A lone methionine, set in a strand among tryptophans, tyrosines and phenylalanines, is the most distinctive residue of this site. The target was a YchJ-like middle NTF2-like domain-containing protein from a Gammaproteobacteria bacterium, and the binder was a nanobody. Every structure and binding effect described here came from computer prediction, not measurement.

Target sequence: MVRQNEWQCPCESGLVYLACCGPLLSRTTHAETAEALMRSRYTAYVRNDLDYLQSTWHPEYRPEKLPDIDNQKWLGLKIRRVEGGDKGSLEGIVEFVARFKSGSMRSRLHEISRFVWESDRWYYTTGEFVE

Starting nanobody: QVQLVETGGGLVQPGGSLRLSCTASGFNFFFFRTTWYRQAPGKQRELVAVIRPLFGGTNYTDSVRGRFTISRDNTKNMVYLQMNSLKPEDTAVYYCNVKNSDSWGQGTQVTVSS

Predicted starting complex, target first:
């Protein structure tokens, strides 16, 4: 019996990887909404795809380098709120909680992230962390 | 399992500058809220500066705002505290730590004295 977790997209959309984030990470298509971009970026963290993270980060906000992630285990993603960011919009906000484990230490990132449509694609810009 | 090492302390005259460094094993600072604390003799440990995960903002206790800068080098996996315009009141042992960690390093002594 095939294990069902091998087919599920890490972003927890309920879709299989190849029907969700897979085409985005392979650059076969581009995200059509801010939420789709955000989910694909979470999946990129799960898969340690630093090139995808850099290429989807708006150049004016992007860090010089991302760290190598060699002991980070992502435990799930929950979207709390989406404002704008629909197909045809110029801006979007996605509020999410992503849980992770580093070594024995569990934690979460709760962010209100901003996205812009520019040069025919969505980019992540910045976010505010909720404590 | 979290191990933190603070370096860069020393003896400096009032008005001087120091840069403290925080290194760690077992995790990437990029994903964790990191805080510099300080503890003067006979006093409680107090928050000095915070840098949030990813590109989260920074924040400072009022007594150091405008003089101290917390920063993170993702390439070297280090967190820094640049301390300018140092005053005798800044004399303390300085510690870095991350959210949800109960492990503390040895700290690094900063002494501001004429």
């Amino acid at each position: 019996m095939v294990r069902q977790n091998e087919w599920q997209c890490p972003c927890e959309s309920g879709l299989v990887y190849l029907a969700c984030c897979g085409p985005l990470l392979s650059r076969t298509t581009h995200a059509e909404t801010a939420e789709a971009l955000m989910r694909s970026r979470y999946t990129a963290y799960v898969r340690n795809d630093l090139d995808y993270l850099q290429s989807t980060w708006h150049p004016e906000y992007r860090p010089e380098k991302l760290p190598d992630i060699d002991n980070q285990k992502w435990l799930g993603l929950k979207i709390r709120r989406v404002e704008g960011g629909d197909k045809g919009s110029l801006e979007g906000i996605v509020e999410f909680v992503a849980r992770f484990k580093s070594g024995s230490m569990r934690s979460r990132l709760h962010e209100i992230s901003r996205f812009v449509w520019e040069s025919d694609r969505w980019y992540y810009t910045t976010g505010e962390f909720v404590e | 399992q979290v191990q933190l090492v603070e370096t860069g302390g020393g003896l400096v005259q009032p008005g001087g500058s120091l840069r403290l460094s925080c290194t760690a094993s077992g995790f990437n600072f990029f994903f964790f809220r990191t805080t510099w604390y300080r503890q003067a003799p006979g006093k409680q440990r107090e928050l000095v500066a915070v840098i949030r995960p990813l590109f989260g903002g920074t924040n400072y206790t009022d007594s150091v705002r405008g003089r101290f800068t917390i920063s993170r080098d993702n390439t070297k996996n280090m967190v820094y505290l640049q301390m300018n315009s140092l005053k005798p009141e800044d004399t303390a042992v300085y510690y870095c730590n991350v959210k949800n960690s109960d492990s503390w390093g040895q700290g690094t002594q900063v002494t501001v004295s004429s």

Numbering runs sequentially along each chain, with no antibody scheme. All mutations were in the nanobody, and each design was built on the running best and compared with it.

The first design carried F55A in CDR2, and the modelled interface improved greatly. The starting nanobody could not be placed reliably on the target, whereas this one could, with the backbone of its Ala55 hydrogen-bonded to target Thr126. A phenyl ring may have been too bulky to let the loop settle there, though there were no earlier contacts to compare. This design became the running best.

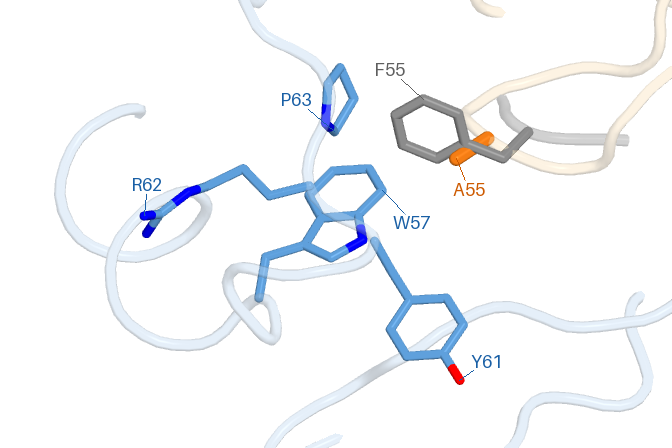
F55A near target Trp57, Tyr61, Arg62 and Pro63, with the old side chain in gray, the new one in orange and target residues in blue. The close-ups each come from a single predicted structure, whose polar contacts are dashed; the discussion ignores those that don't recur across predictions.

With F27Y in CDR1 and V98I in CDR3, the nanobody was predicted to bind worse. Its residue 27 lay against target Ser102 and Met105 both before and after gaining a hydroxyl, and residue 98 likewise stayed on Met105. Neither larger side chain found a new partner, but the contacts did not explain the decline. Both mutations were dropped.

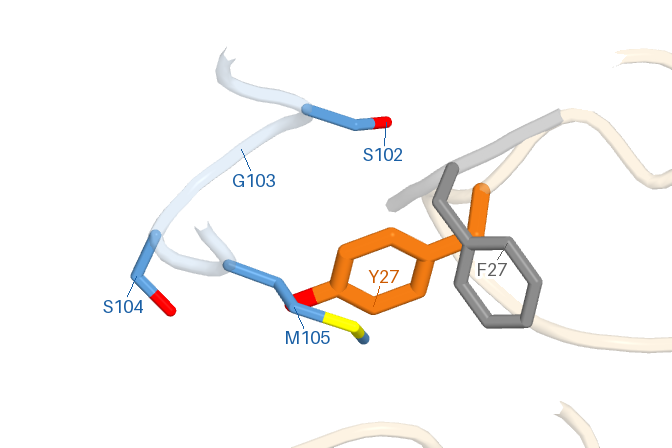
F27Y beside target Ser102, Gly103, Ser104 and Met105.

Pairing N28R in CDR1 with G56P in CDR2 made the modelled interface deteriorate sharply. Binder Asn28 had rested on target Pro67 and hydrogen-bonded to the backbone of Asp68, a job suited to a short amide; arginine only grazed that loop. Position 56 made marginal contact as either glycine or proline.

Elsewhere, binder Arg52 gained a salt bridge to target Glu111, among other new contacts, but binder Phe30 left target Trp57 and Pro63, and binder Pro53 left target Leu109. The gains apparently could not make up for the lost anchoring, and the pair was discarded.

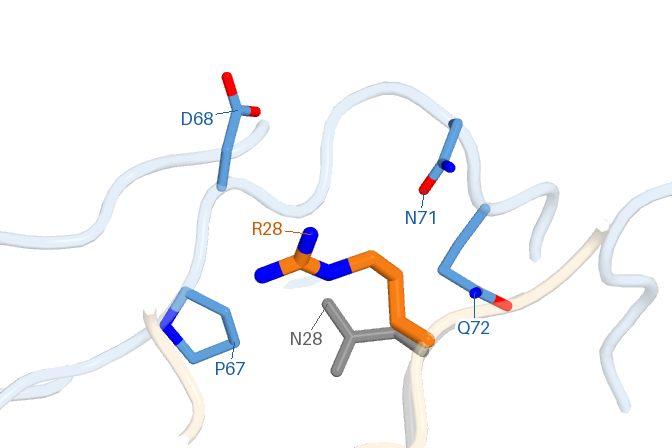
N28R with target Pro67, Asp68, Asn71 and Gln72.

K99N in CDR3 left predicted binding essentially unchanged. The lysine had only brushed target Val130 and Glu131, while the asparagine hydrogen-bonded to target Ser107. However, binder Asn100 lost its own bond to that serine. Binder Ala55 also gained contact with target Trp57 as binder Val98 lost Met105. It looked like an even trade, and Lys99 stayed.

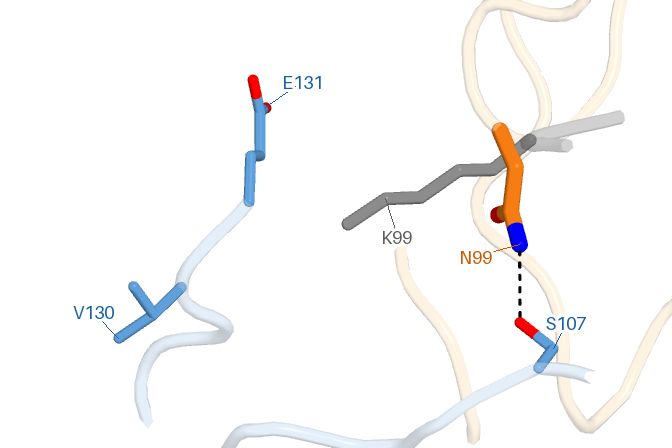
K99N near target Ser107, Val130 and Glu131.

Next came F27L in CDR1 with L54Y in CDR2, a design predicted to bind far worse. Binder Phe27 had covered target Ser102 and Met105, and binder Leu54 had leaned on target Phe129. After one ring was removed and another added, the complex could not be modelled reliably, so there were no new contacts to interpret. Neither mutation was kept.

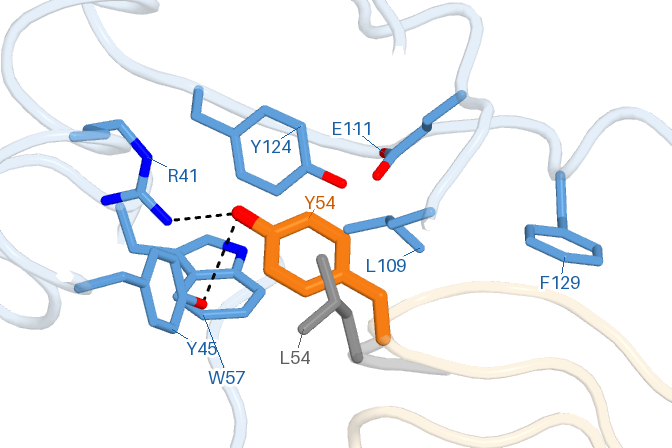
L54Y among target Arg41, Tyr45, Trp57, Leu109, Glu111, Tyr124 and Phe129.

The modelled interface deteriorated severely with F30Y and R33L, both in CDR1. Binder Phe30 had nestled against target Trp57, Pro63, Leu66 and Pro67, while binder Arg33 had just reached target Glu131. The mutant had no dependable placement. A hydroxyl in such greasy surroundings could be costly, as could losing a positive charge near a glutamate, but the effects could not be separated. The running best stood.

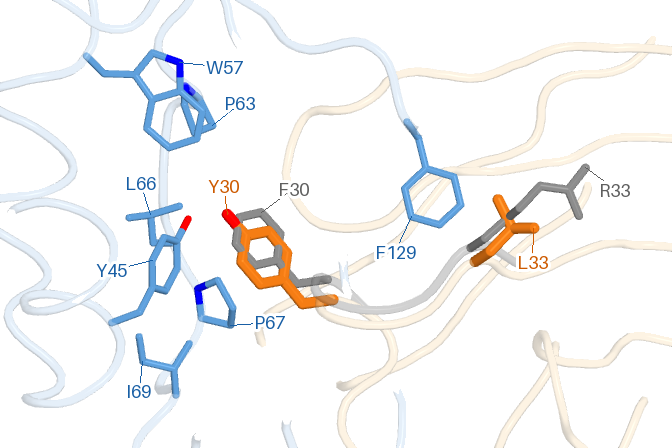
F30Y and R33L with target Tyr45, Trp57, Pro63, Leu66, Pro67, Ile69 and Phe129.

A design combining F31L in CDR1 with L54Y was predicted to bind much worse. Binder Phe31 had sat among target Tyr45, Ile69, Gln72, Trp74 and Phe100, an aromatic-rich pocket well suited to a flat ring. Leucine might underfill it, but binder Leu54, on target Phe129, had changed too, and no trustworthy pose emerged to tell them apart. The design was set aside.

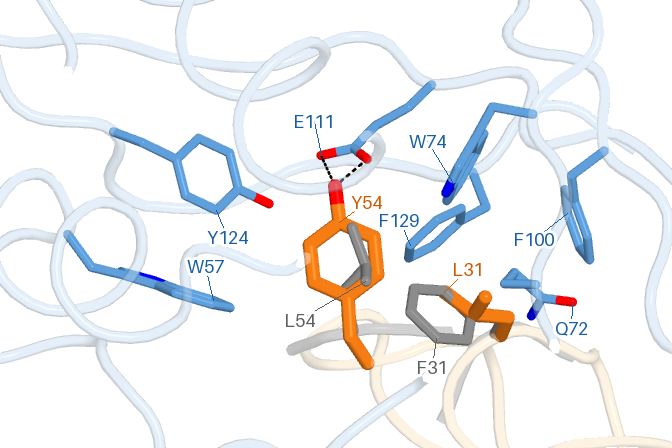
F31L and L54Y with target Trp57, Gln72, Trp74, Phe100, Glu111, Tyr124 and Phe129.

When F31L was combined with F32P, the modelled interface deteriorated drastically. Binder Phe32 had spread over target Phe100, Ser102, Met105 and Ser107, next to the pocket holding binder Phe31. The pair removed adjacent rings, and proline also restricts the backbone. Any of this might explain why the binding position became uncertain, and both phenylalanines were retained.

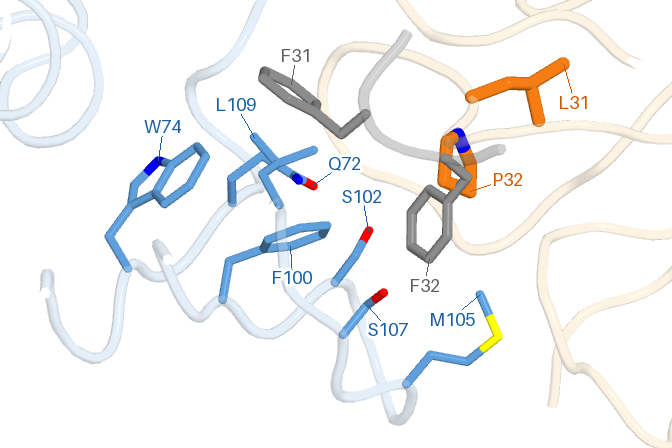
F31L and F32P laid onto the earlier design's pose, with target Gln72, Trp74, Phe100, Ser102, Met105, Ser107 and Leu109.

With R52Q in CDR2 and N100G in CDR3, the modelled interface improved. Binder Arg52 had hardly met target Phe129, whereas glutamine settled against it. Binder Asn100 gave up its hydrogen bond to target Ser107, and the glycine only skimmed Met105. A shorter, neutral side chain may have fitted the ring better, or glycine may have relaxed CDR3; neither was tested alone. Both went into the running best.

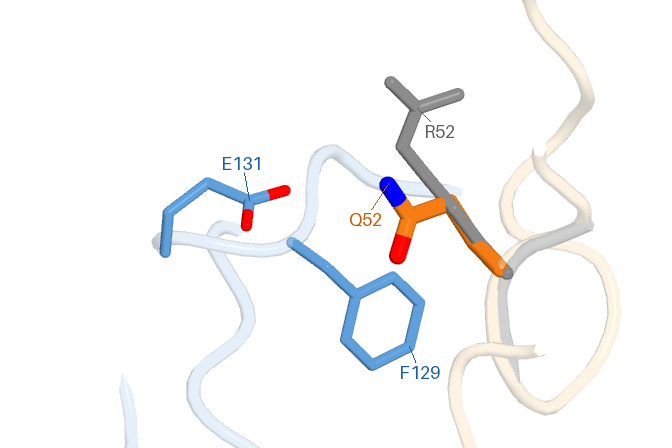
R52Q beside target Phe129 and Glu131.

F32W in CDR1 together with G100Q in CDR3 was predicted to bind worse. The binder's new tryptophan kept target Phe100, Met105 and Ser107 but lost Ser102, so the larger ring bought no wider coverage. Its new glutamine made only glancing contact with target Arg106 and Ser107, replacing glycine's faint touch on Met105. Neither was carried forward.

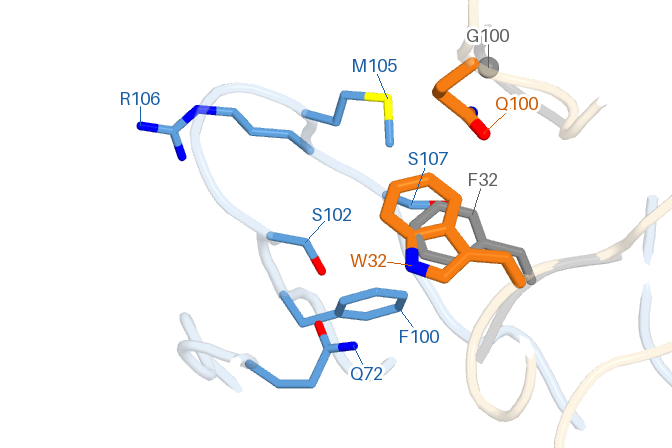
F32W and G100Q with target Gln72, Phe100, Ser102, Met105, Arg106 and Ser107.

For F27N in CDR1 plus A55P in CDR2, predicted binding was far worse. Binder Phe27 had been lying on target Met105, and the backbone of binder Ala55 had bonded to target Thr126. No reliable complex was obtained afterwards. Asparagine offers a methionine little hydrophobic surface, and proline stiffens a loop and lacks a backbone NH, so either could have contributed. The pair was rejected.

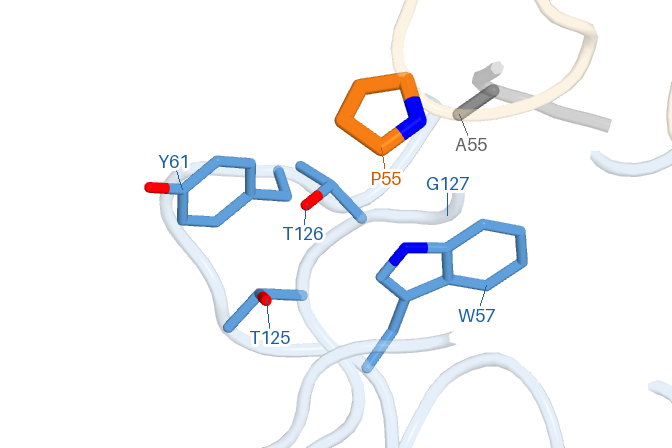
A55P near target Trp57, Tyr61, Thr125, Thr126 and Gly127.

R33Y in CDR1 was then tried with L54Y, and the modelled interface deteriorated markedly. In the running best, binder Arg33 formed a salt bridge with target Glu131, which tyrosine could not replace. Binder Tyr54 kept leucine's partners, target Trp57 and Phe129, and added Leu109, Glu111 and Tyr124.

Although binder Phe27 also gained target Ser102, binder Phe30 lost target Trp57 and the bond from binder Ala55 to target Thr126 disappeared. The bigger residue at 54 may have displaced its neighbours, on top of the lost charge pair. Both mutations were abandoned.

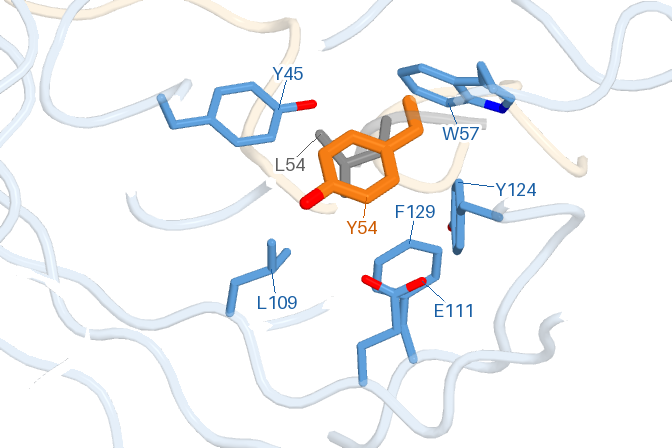
L54Y among target Tyr45, Trp57, Leu109, Glu111, Tyr124 and Phe129.

The design with F29L in CDR1 and S101L in CDR3 was predicted to bind better. Binder residue 29 had no consistent target contact in either form. Binder Ser101 had scarcely reached target Met105, while leucine sat against it, a natural hydrophobic match and a plausible source of the gain, though it was not isolated.

Binder Phe27 also picked up target Ser102, framework Thr75 met target Lys65, and binder Lys99 formed a salt bridge with target Glu131. The bond from binder Ala55 to target Thr126 vanished, suggesting it was dispensable. This became the running best.

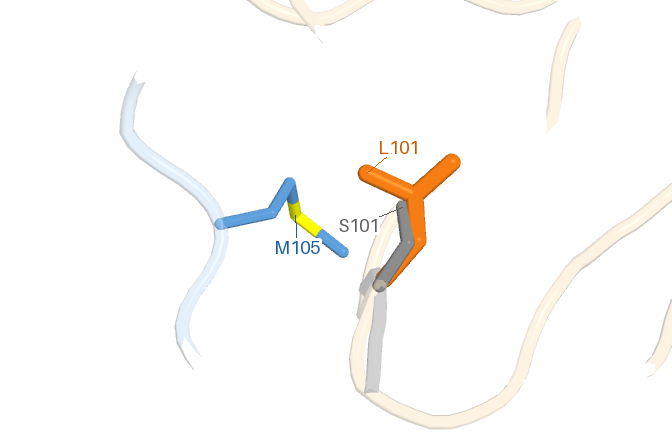
S101L beside target Met105.

On its own, L54F in CDR2 made the modelled interface deteriorate. The ring retained leucine's contacts with target Trp57, Leu109 and Phe129 and added Tyr45, but neighbouring binder Pro53 lost target Leu109. As with the tyrosine designs, extra bulk here may have come at the expense of the surrounding fit. Leu54 was kept.

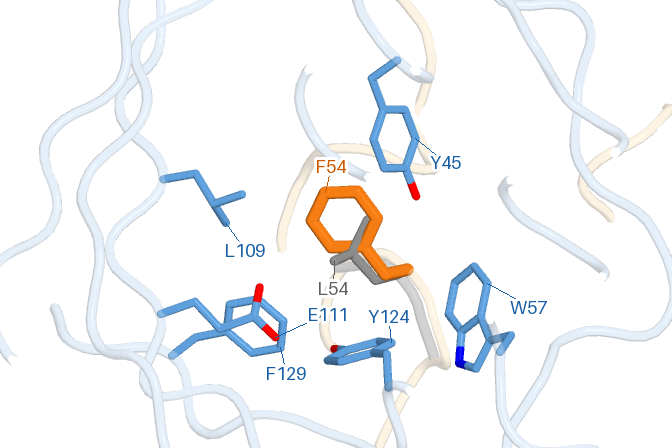
L54F among target Tyr45, Trp57, Leu109, Glu111, Tyr124 and Phe129.

The single mutation F32T in CDR1 was predicted to bind worse. Threonine still reached target Phe100, but not Ser102, Met105 or Ser107. Binder Phe27 and the backbone of binder Asn28 lost target Ser102 too, although binder Phe30 gained target Pro63. A small side chain seemed unable to span these strands and support the rest of CDR1, and it was not adopted.

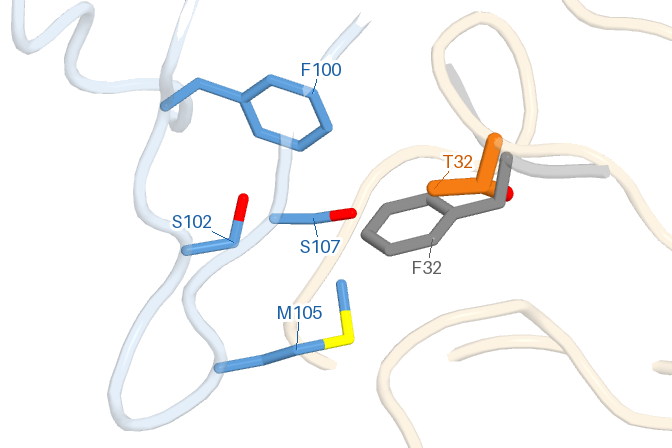
F32T with target Phe100, Ser102, Met105 and Ser107.

Putting F30M alongside F31L in CDR1 caused a large deterioration of the modelled interface. Binder Met30 held target Pro67 and gained Ile69, but gave up Trp57 and Leu66. Binder Leu31 kept target Gln72, Trp74 and Phe100 while losing Tyr45 and Ile69. Binder Asn28 also came off target Pro67 and Asp68, and binder Leu54 off target Trp57. Hydrophobicity alone apparently could not stand in for the two rings, so the running best was unchanged.

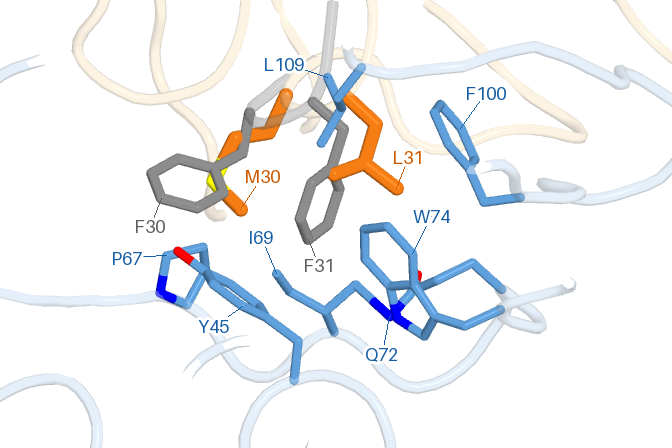
F31L and F30M with target Tyr45, Pro67, Ile69, Gln72, Trp74, Phe100 and Leu109.

With F32Y alone, predicted binding was worse. The tyrosine stayed on target Phe100, Met105 and Ser107 and even hydrogen-bonded to Ser107. However, it lost target Ser102, as did the backbone of binder Asn28, and the salt bridge from binder Lys99 to target Glu131 broke. Tryptophan and threonine had lost Ser102 as well, suggesting that phenylalanine fitted this spot particularly closely. The mutation was dropped.

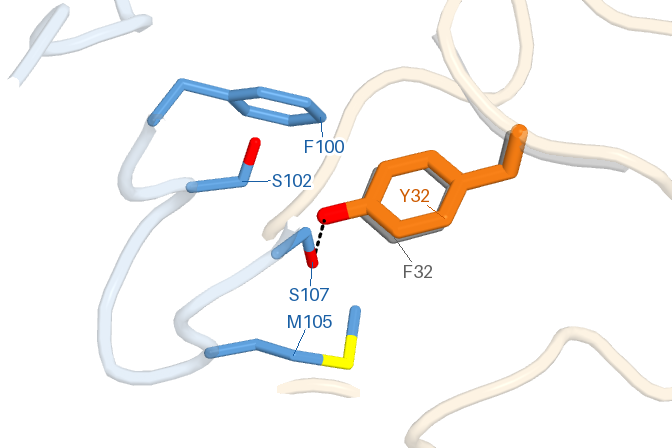
F32Y with target Phe100, Ser102, Met105 and Ser107.

The overall best design carried F29L, R52Q, F55A, N100G and S101L. It had a confidently modelled interface and was predicted to bind far better than the starting nanobody.

Final nanobody: QVQLVETGGGLVQPGGSLRLSCTASGFNLFFFRTTWYRQAPGKQRELVAVIQPLAGGTNYTDSVRGRFTISRDNTKNMVYLQMNSLKPEDTAVYYCNVKGLDSWGQGTQVTVSS

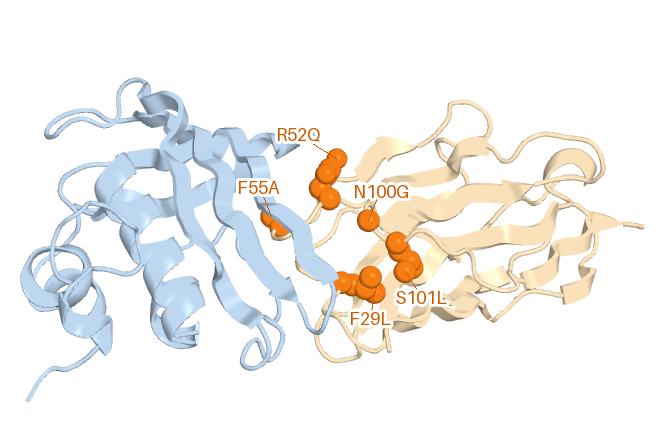
The whole final complex, with the target in pale blue, the binder in pale orange and side chains that differ from the start as orange spheres.

For this target, the predictions favored an interface carried by CDR1 phenylalanines: Phe30 against target Trp57, Leu66 and Pro67, Phe31 in the pocket lined by target Tyr45, Trp74 and Phe100, and Phe32 across target Phe100, Ser102, Met105 and Ser107. They also favored hydrophobic cover for target Met105, supplied by binder Val2, Phe27 and Leu101. At the edges, the preferred design had a short amide at binder position 28 for the backbone of target Asp68, and positive residues at 33 and 99 for target Glu131.

In CDR2, the models preferred modest side chains, with Gln52, Pro53 and Leu54 against target Phe129 and a small alanine at 55. They disfavored aromatics at binder positions 54 and 55 and every replacement tried for Phe32. Designs replacing binder Phe27, Asn28, Phe30, Phe31 or Arg33, or introducing a proline, were also predicted to bind worse, though those changes were only tested in pairs. An added contact or hydrogen bond was generally not favored when it cost the neighbouring residues theirs.